# Exploring a minibinder against CobZ, one residue at a time

The target is alpha-ribazole phosphatase CobZ from an unclassified Methanothrix.

Target sequence: MAKMDIIDVLKSMGITEDRIVSAALDLYFPHPGVETREKAEAKFRSEMDLALSDPNLALLIYAGVLLEAEGAKCSLPNLEQSDYENDLTCLIADEVLGLAIAKYVGGYKGLFEYVRYDKAKPGILSTLGPFMDDVIAGLIGGISANMYTRAVSD

Starting binder sequence: SIEELKERLSGYDEDTLQEAKDLIYEFFDMIENGNFTYQDIVDIQDELEDIMPPEDIYALLYLL

Co-folded model of the target and the binder:
Amino acid sequence: MAKMDIIDVLKSMGITEDRIVSAALDLYFPHPGVETREKAEAKFRSEMDLALSDPNLALLIYAGVLLEAEGAKCSLPNLEQSDYENDLTCLIADEVLGLAIAKYVGGYKGLFEYVRYDKAKPGILSTLGPFMDDVIAGLIGGISANMYTRAVSD
Amino acid sequence: SIEELKERLSGYDEDTLQEAKDLIYEFFDMIENGNFTYQDIVDIQDELEDIMPPEDIYALLYLL
Repeated sequence: MAKMDIIDVLKSMGITEDRIVSAALDLYFPHPGVETREKAEAKFRSEMDLALSDPNLALLIYAGVLLEAEGAKCSLPNLEQSDYENDLTCLIADEVLGLAIAKYVGGYKGLFEYVRYDKAKPGILSTLGPFMDDVIAGLIGGISANMYTRAVSD
Repeated sequence: SIEELKERLSGYDEDTLQEAKDLIYEFFDMIENGNFTYQDIVDIQDELEDIMPPEDIYALLYLL
């Protein structure tokens, strides 16, 4: 059996690269090196391809995938179905995972962007479960920070 | 370019820029010390957004 990559896993959940990019561009700001949406899309996709090729990031994302799947079945230890369904602020594990992803991908700036995306929940982020919305927001935040940083350097 | 980022911020008086810089330095210290939460970052972002629009906050962040 061929080894499944994280991009295929996300696609199987309806989380396509196009939807990730669309959400990222909803909060995009014109910035030196990415002054137009077309430049930003191209740069974001390039940085996303680089990030998703990293097996460590893939494992962090997959942890969220597994948690979401078990949460949907009410199979998570020590967590009631109502806690999962309500996505209450007292459930912190999803935020810890999102922060870890954002920091791993984009450092301090990634953390800053992650919170901005997670608060606004543009596009697909408003449709995801409690673990995956933080995971994908963290990913977008980290990639966005790298986009802005590397665009200025170019 | 770096100069484009500096130009974007040239309309702010020194007191306003210093207030924003102090908040970003607080963010850096918080992350460096490793003792922070999601809400801590939210709080700093909210304070910065009272001072300047997000695009200027990010420009300043990249200059520091």

All structures here are computer models of the target–binder complex, and every binding outcome is a prediction drawn from them, not a measurement.

## 1. Gln45Glu

Gln45Glu, in the binder's third helix, leaves the modelled interaction about as strong as in the template, the best design so far. Glutamine packs against target Phe112 and Val115 and hydrogen-bonds to the Phe112 backbone. Glutamate keeps the packing and reaches Arg116, but cannot donate that hydrogen bond. The gain and loss may offset each other, and Gln45 stays.

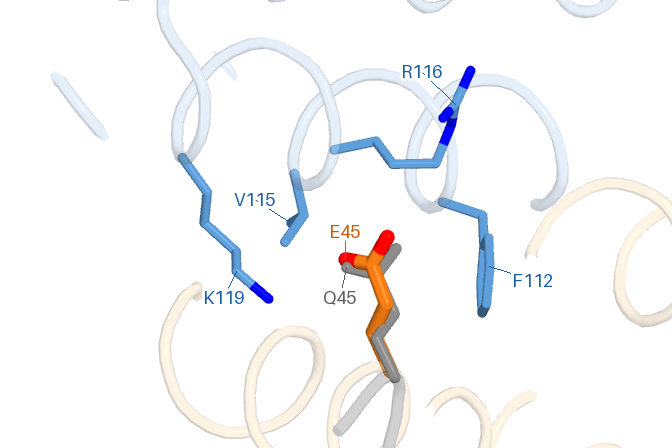
Gln45Glu near target Phe112, Val115, Arg116 and Lys119, with the old side chain gray, the new one orange and target residues blue. Only one of the repeated predictions is pictured each time, with dashes for its possible hydrogen bonds; only those that persist from model to model count as bonds in the text.

## 2. Ile44Phe

Ile44Phe, also in helix 3, is expected neither to help nor to hurt. Isoleucine only grazes target Phe112, and phenylalanine finds no lasting partner on the target. Extra hydrophobic bulk seems to offer little at this peripheral position, so the template is unchanged.

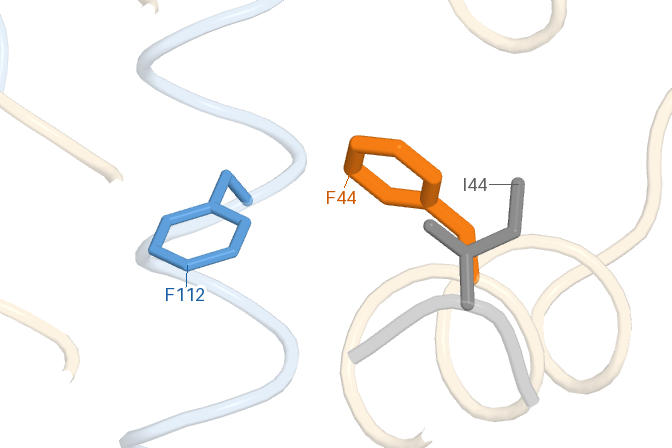
Ile44Phe beside target Phe112.

## 3. Ile31Ala

The Ile31Ala variant, altered in helix 2, outperforms the template in silico by a wide margin. Isoleucine contacts target Tyr108 and Leu111, whereas alanine touches only Tyr108. Other binder residues gain, however: Phe27 meets Leu111, Glu32 meets Tyr108, and Ile44 settles against Phe112.

Trimming a branched side chain may let the surrounding surface fit more closely, which shows why a change must be judged along with its neighbors. This variant becomes the template.

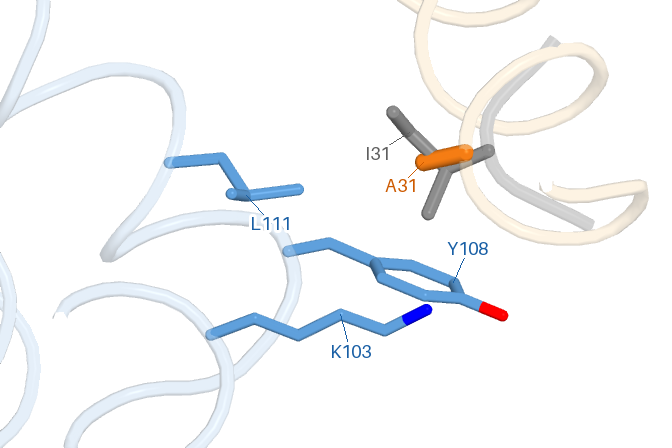
Ile31Ala with target Lys103, Tyr108 and Leu111.

## 4. Tyr38Val

Tyr38Val, in helix 3, is predicted to destabilize the complex. Tyrosine lies against target Glu95, Tyr114, Val115 and Asp118, and hydrogen-bonds to Asp118. Valine retains Glu95 and Val115 and picks up Leu99, but no longer reaches Tyr114 or Asp118. This partly polar patch appears to suit a broad ring with a hydroxyl, and Tyr38 is kept.

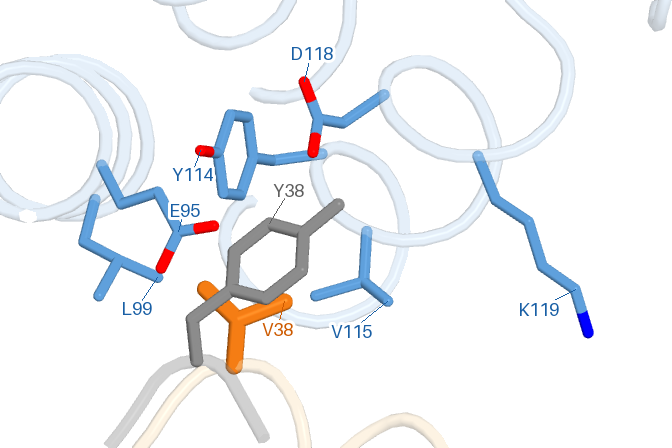
Tyr38Val among target Glu95, Leu99, Tyr114, Val115, Asp118 and Lys119.

## 5. Tyr62Phe

With Tyr62Phe, in helix 4, the modelled interaction gets weaker. Both rings pack against target Lys109, Ala145 and Tyr148, but phenylalanine loses the hydrogen bond to target Glu113 and the contact with target His31. Since the two side chains differ only by a hydroxyl, that group probably helps anchor the ring. The template retains tyrosine.

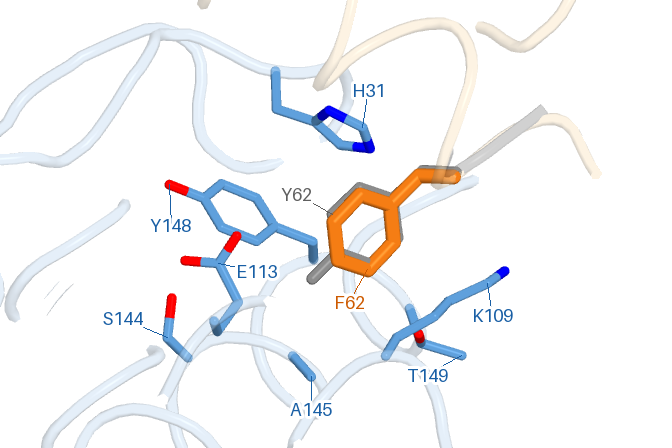
Tyr62Phe with target His31, Lys109, Glu113, Ser144, Ala145, Tyr148 and Thr149.

## 6. Ile41Phe

Ile41Phe, in helix 3, is computed to be strongly unfavorable. Isoleucine rests on target Phe112 and Val115. Phenylalanine keeps Val115 but exchanges Phe112 for Leu99 and Leu111. Contacts shift across the interface: binder Phe27 leaves Tyr108 and Ile44 leaves Phe112, while new hydrogen bonds form elsewhere. The ring is likely too bulky to fit without displacing its surroundings, and the change is dropped.

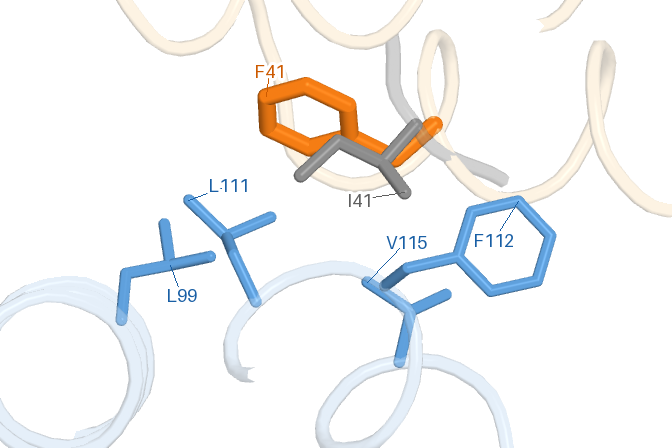
Ile41Phe near target Leu99, Leu111, Phe112 and Val115.

## 7. Tyr58His

Tyr58His, in helix 4, is predicted to stabilize the complex. Tyrosine contacts target Phe29, Phe112, Glu113 and Arg116. Histidine keeps Phe29 and otherwise sits against target His31 and Tyr148, hydrogen-bonding to His31. Elsewhere, binder Ile57 gains Phe112 as Ile41 and Ile44 lose it, and the Ala31 backbone bonds to target Lys103.

A smaller ring with polar nitrogens may better match the target loop carrying Phe29 and His31. The new template contains both Ala31 and His58.

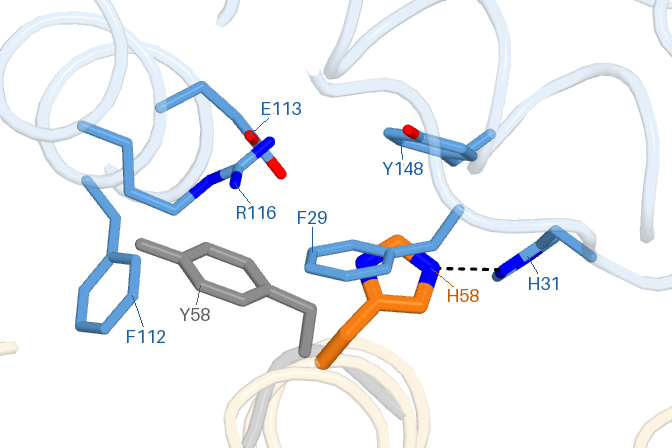
Tyr58His among target Phe29, His31, Phe112, Glu113, Arg116 and Tyr148.

## 8. Leu48Phe

Leu48Phe, in helix 3, is expected to hurt binding. Leucine packs against target Phe112, while the replacement ring makes only glancing contact. Two aromatic rings can pair well, but the geometry here seems to suit leucine better, so it remains.

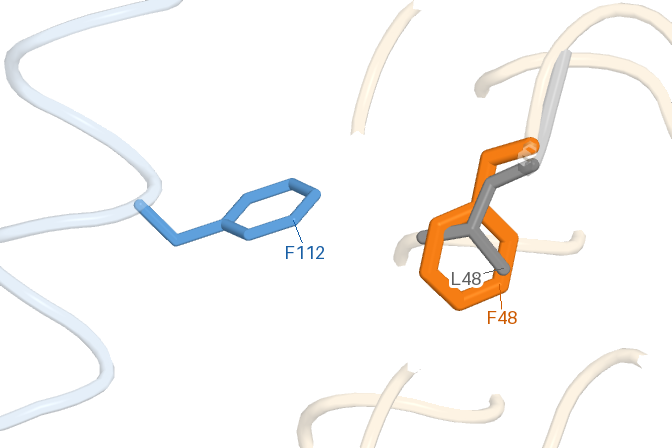
Leu48Phe beside target Phe112.

## 9. Leu61Tyr

The modelled interaction gets much weaker with Leu61Tyr, in helix 4. Leucine packs against target Lys109 and Phe112, and its backbone hydrogen-bonds to Lys109. Tyrosine preserves the packing and bonds to the target backbone at Tyr108 and Lys109. Meanwhile, binder Ala31 loses its bond to Lys103, and Tyr62 loses Ala145. The longer, polar-tipped side chain may disturb the nearby fit, although the contacts do not fully explain so large a penalty. Leu61 stays.

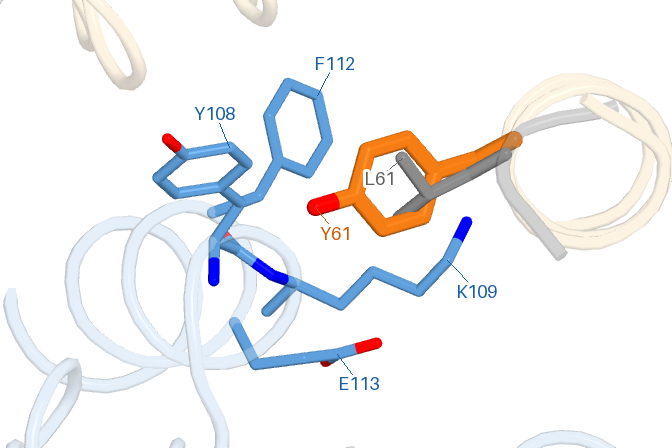
Leu61Tyr with target Tyr108, Lys109, Phe112 and Glu113.

## 10. Phe27Met

Phe27Met, in helix 2, performs on a par with the template in silico. Phenylalanine spans target Tyr108, Leu111 and Phe112, while methionine touches only Phe112. A sizable, flexible hydrophobic side chain may fill enough of the same space to compensate. With no clear gain, the template keeps Phe27.

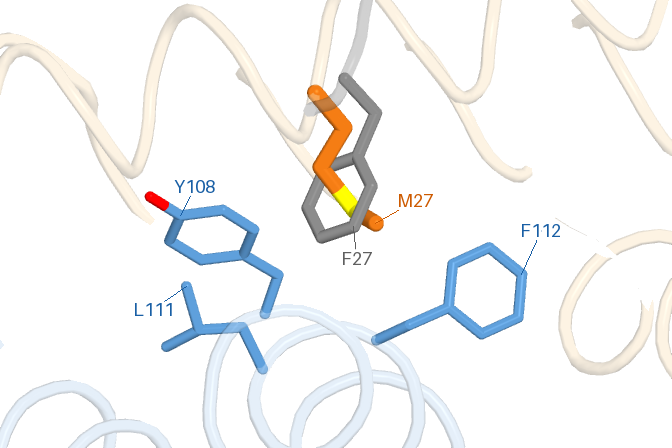
Phe27Met near target Tyr108, Leu111 and Phe112.

## 11. Glu32Asp

Glu32Asp, in helix 2, is computed to be roughly neutral. Both acids lie against target Tyr108, and aspartate adds a hydrogen bond to it. Such a bond may gain little if it merely replaces bonds to water. The change is not carried forward.

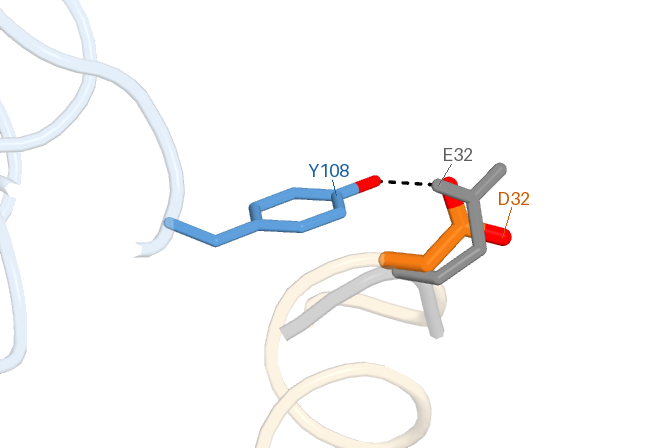
Glu32Asp beside target Tyr108.

## 12. Glu32Ala

Predicted stability is also essentially unchanged by Glu32Ala. Alanine still touches target Tyr108, despite lacking glutamate's length and charge. Together with the aspartate result, this suggests that the acidic group contributes little here. The template keeps Glu32.

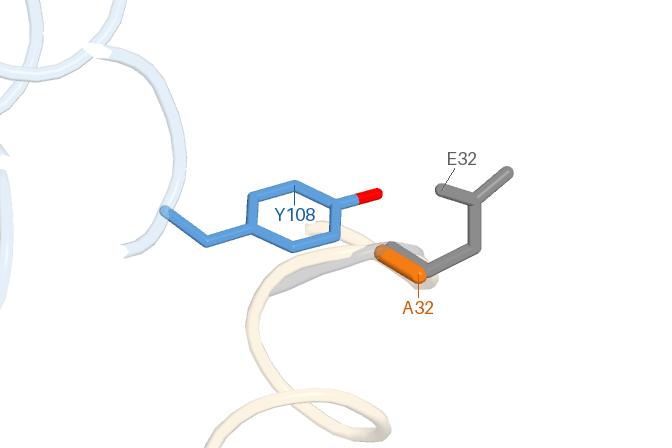
Glu32Ala next to target Tyr108.

## 13. Leu61Lys

The Leu61Lys variant underperforms in silico. Lysine keeps target Phe112 and forms a salt bridge with Glu113, but gives up leucine's packing and backbone bond with Lys109. Neighboring binder Tyr62 also loses Ala145 and its own hydrogen bond to Glu113, so the salt bridge may come at that residue's expense. As with tyrosine at position 61, a longer side chain with a polar end seems a poorer fit than leucine, which is retained.

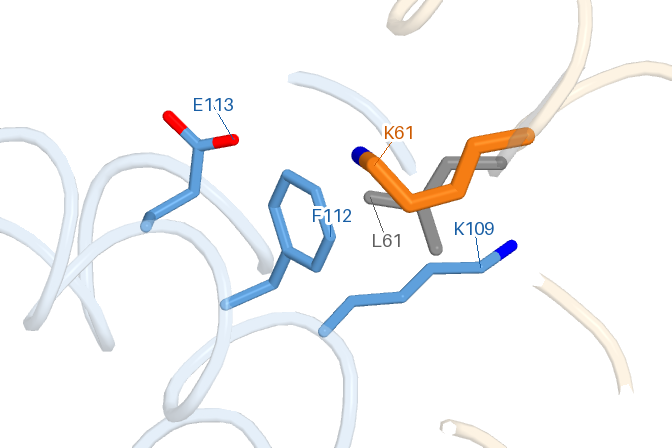
Leu61Lys with target Lys109, Phe112 and Glu113.

## 14. Glu55Pro

Glu55Pro makes little difference to the modelled interaction. Proline contacts target Phe29 just as glutamate does. It often disrupts helices, but is probably tolerated here because the position lies near the start of helix 4. The template stands.

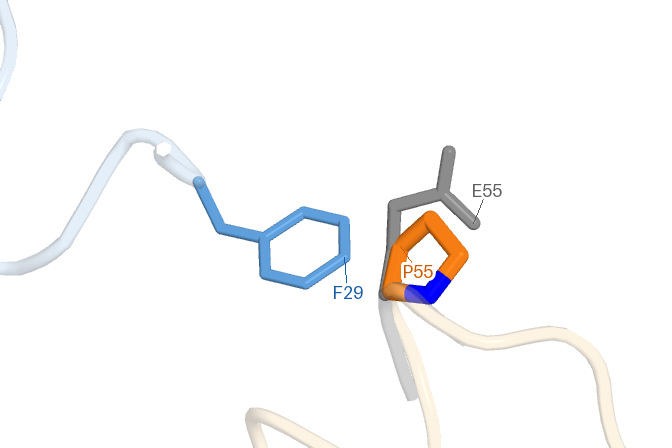
Glu55Pro beside target Phe29.

## 15. Phe27Ala

Phe27Ala is computed to be unfavorable. Alanine touches target Phe112 but loses Tyr108 and Leu111. Methionine loses those same partners without penalty, so the likelier cause is missing hydrophobic volume. Consistent with this, packing around Phe112 rearranges: binder Leu48 and Ile57 lose contact as Phe28 and Ile44 gain it. Phe27 is kept.

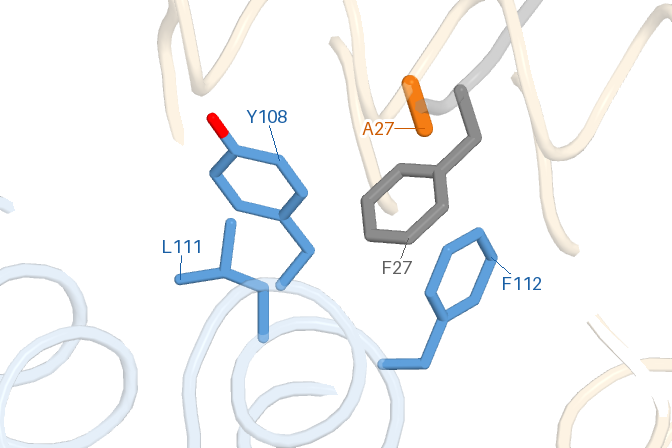
Phe27Ala near target Tyr108, Leu111 and Phe112.

## 16. Glu55Arg

Glu55Arg is expected to leave binding much as it is. Arginine maintains the contact with target Phe29 and adds a hydrogen bond to the backbone of target Pro30. Glutamate, proline and arginine all fare alike, suggesting that this position is indifferent to charge and fairly tolerant of shape. Glu55 remains.

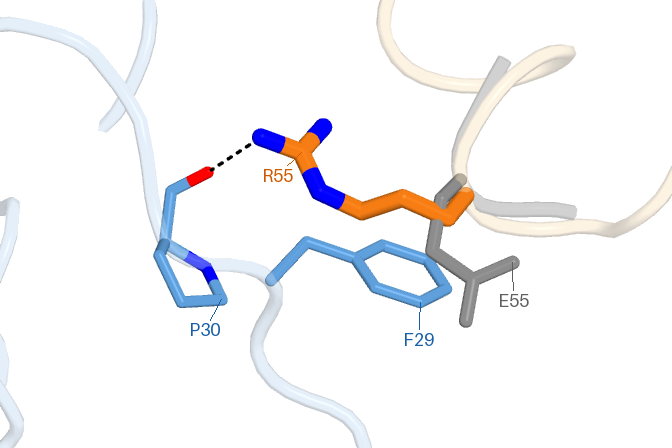
Glu55Arg with target Phe29 and Pro30.

## 17. Val42Asn

Val42Asn, in helix 3, is predicted neither to stabilize nor to destabilize the complex. Asparagine preserves valine's packing against target Lys119 and adds a hydrogen bond to it. The cost of shedding water from both polar groups may cancel that benefit, and the template keeps valine.

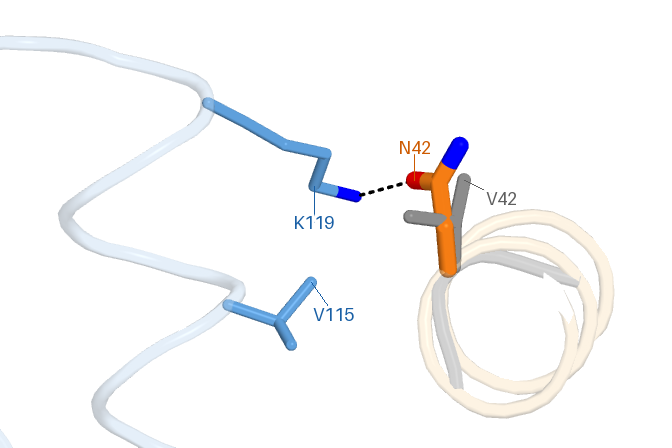
Val42Asn near target Val115 and Lys119.

## What the predictions favor for this target

The best design overall carries Ile31Ala and Tyr58His. It far outperforms the starting binder in silico, and its interface is modelled with confidence.

Final binder sequence: SIEELKERLSGYDEDTLQEAKDLIYEFFDMAENGNFTYQDIVDIQDELEDIMPPEDIHALLYLL

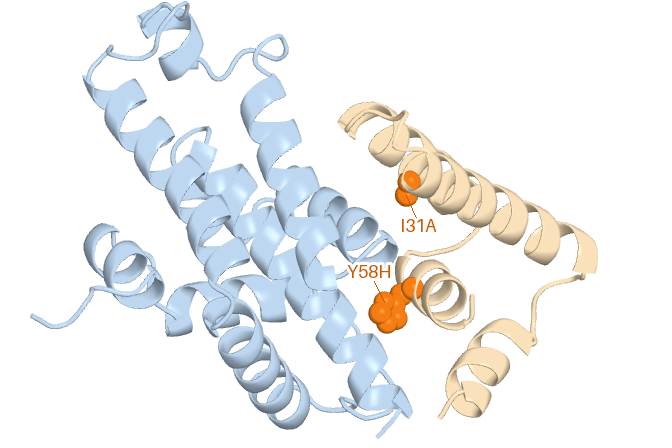
The final complex, with the target pale blue, the binder pale orange and side chains that differ from the start shown as orange spheres.

The predictions favor closely fitted hydrophobic side chains over target Tyr108, Leu111, Phe112 and Val115. Binder position 27 needs substantial bulk, supplied by phenylalanine or methionine, while position 31 does much better with alanine than isoleucine. Ile41, Leu48 and Leu61 are preferred to the aromatic replacements tried.

Around this patch, the models favor rings that also form hydrogen bonds: binder Tyr38 with target Asp118, Tyr62 with Glu113, and His58 with His31. Binder positions 32, 42, 44, 45 and 55 tolerate the changes tried, without a predicted gain.

The computed outcomes argue against aromatic bulk at 41, 48 or 61, lysine at 61, shrinking 27 to alanine or 38 to valine, and removing the hydroxyl at 62. An added hydrogen bond or salt bridge is not by itself expected to help, especially when nearby packing suffers.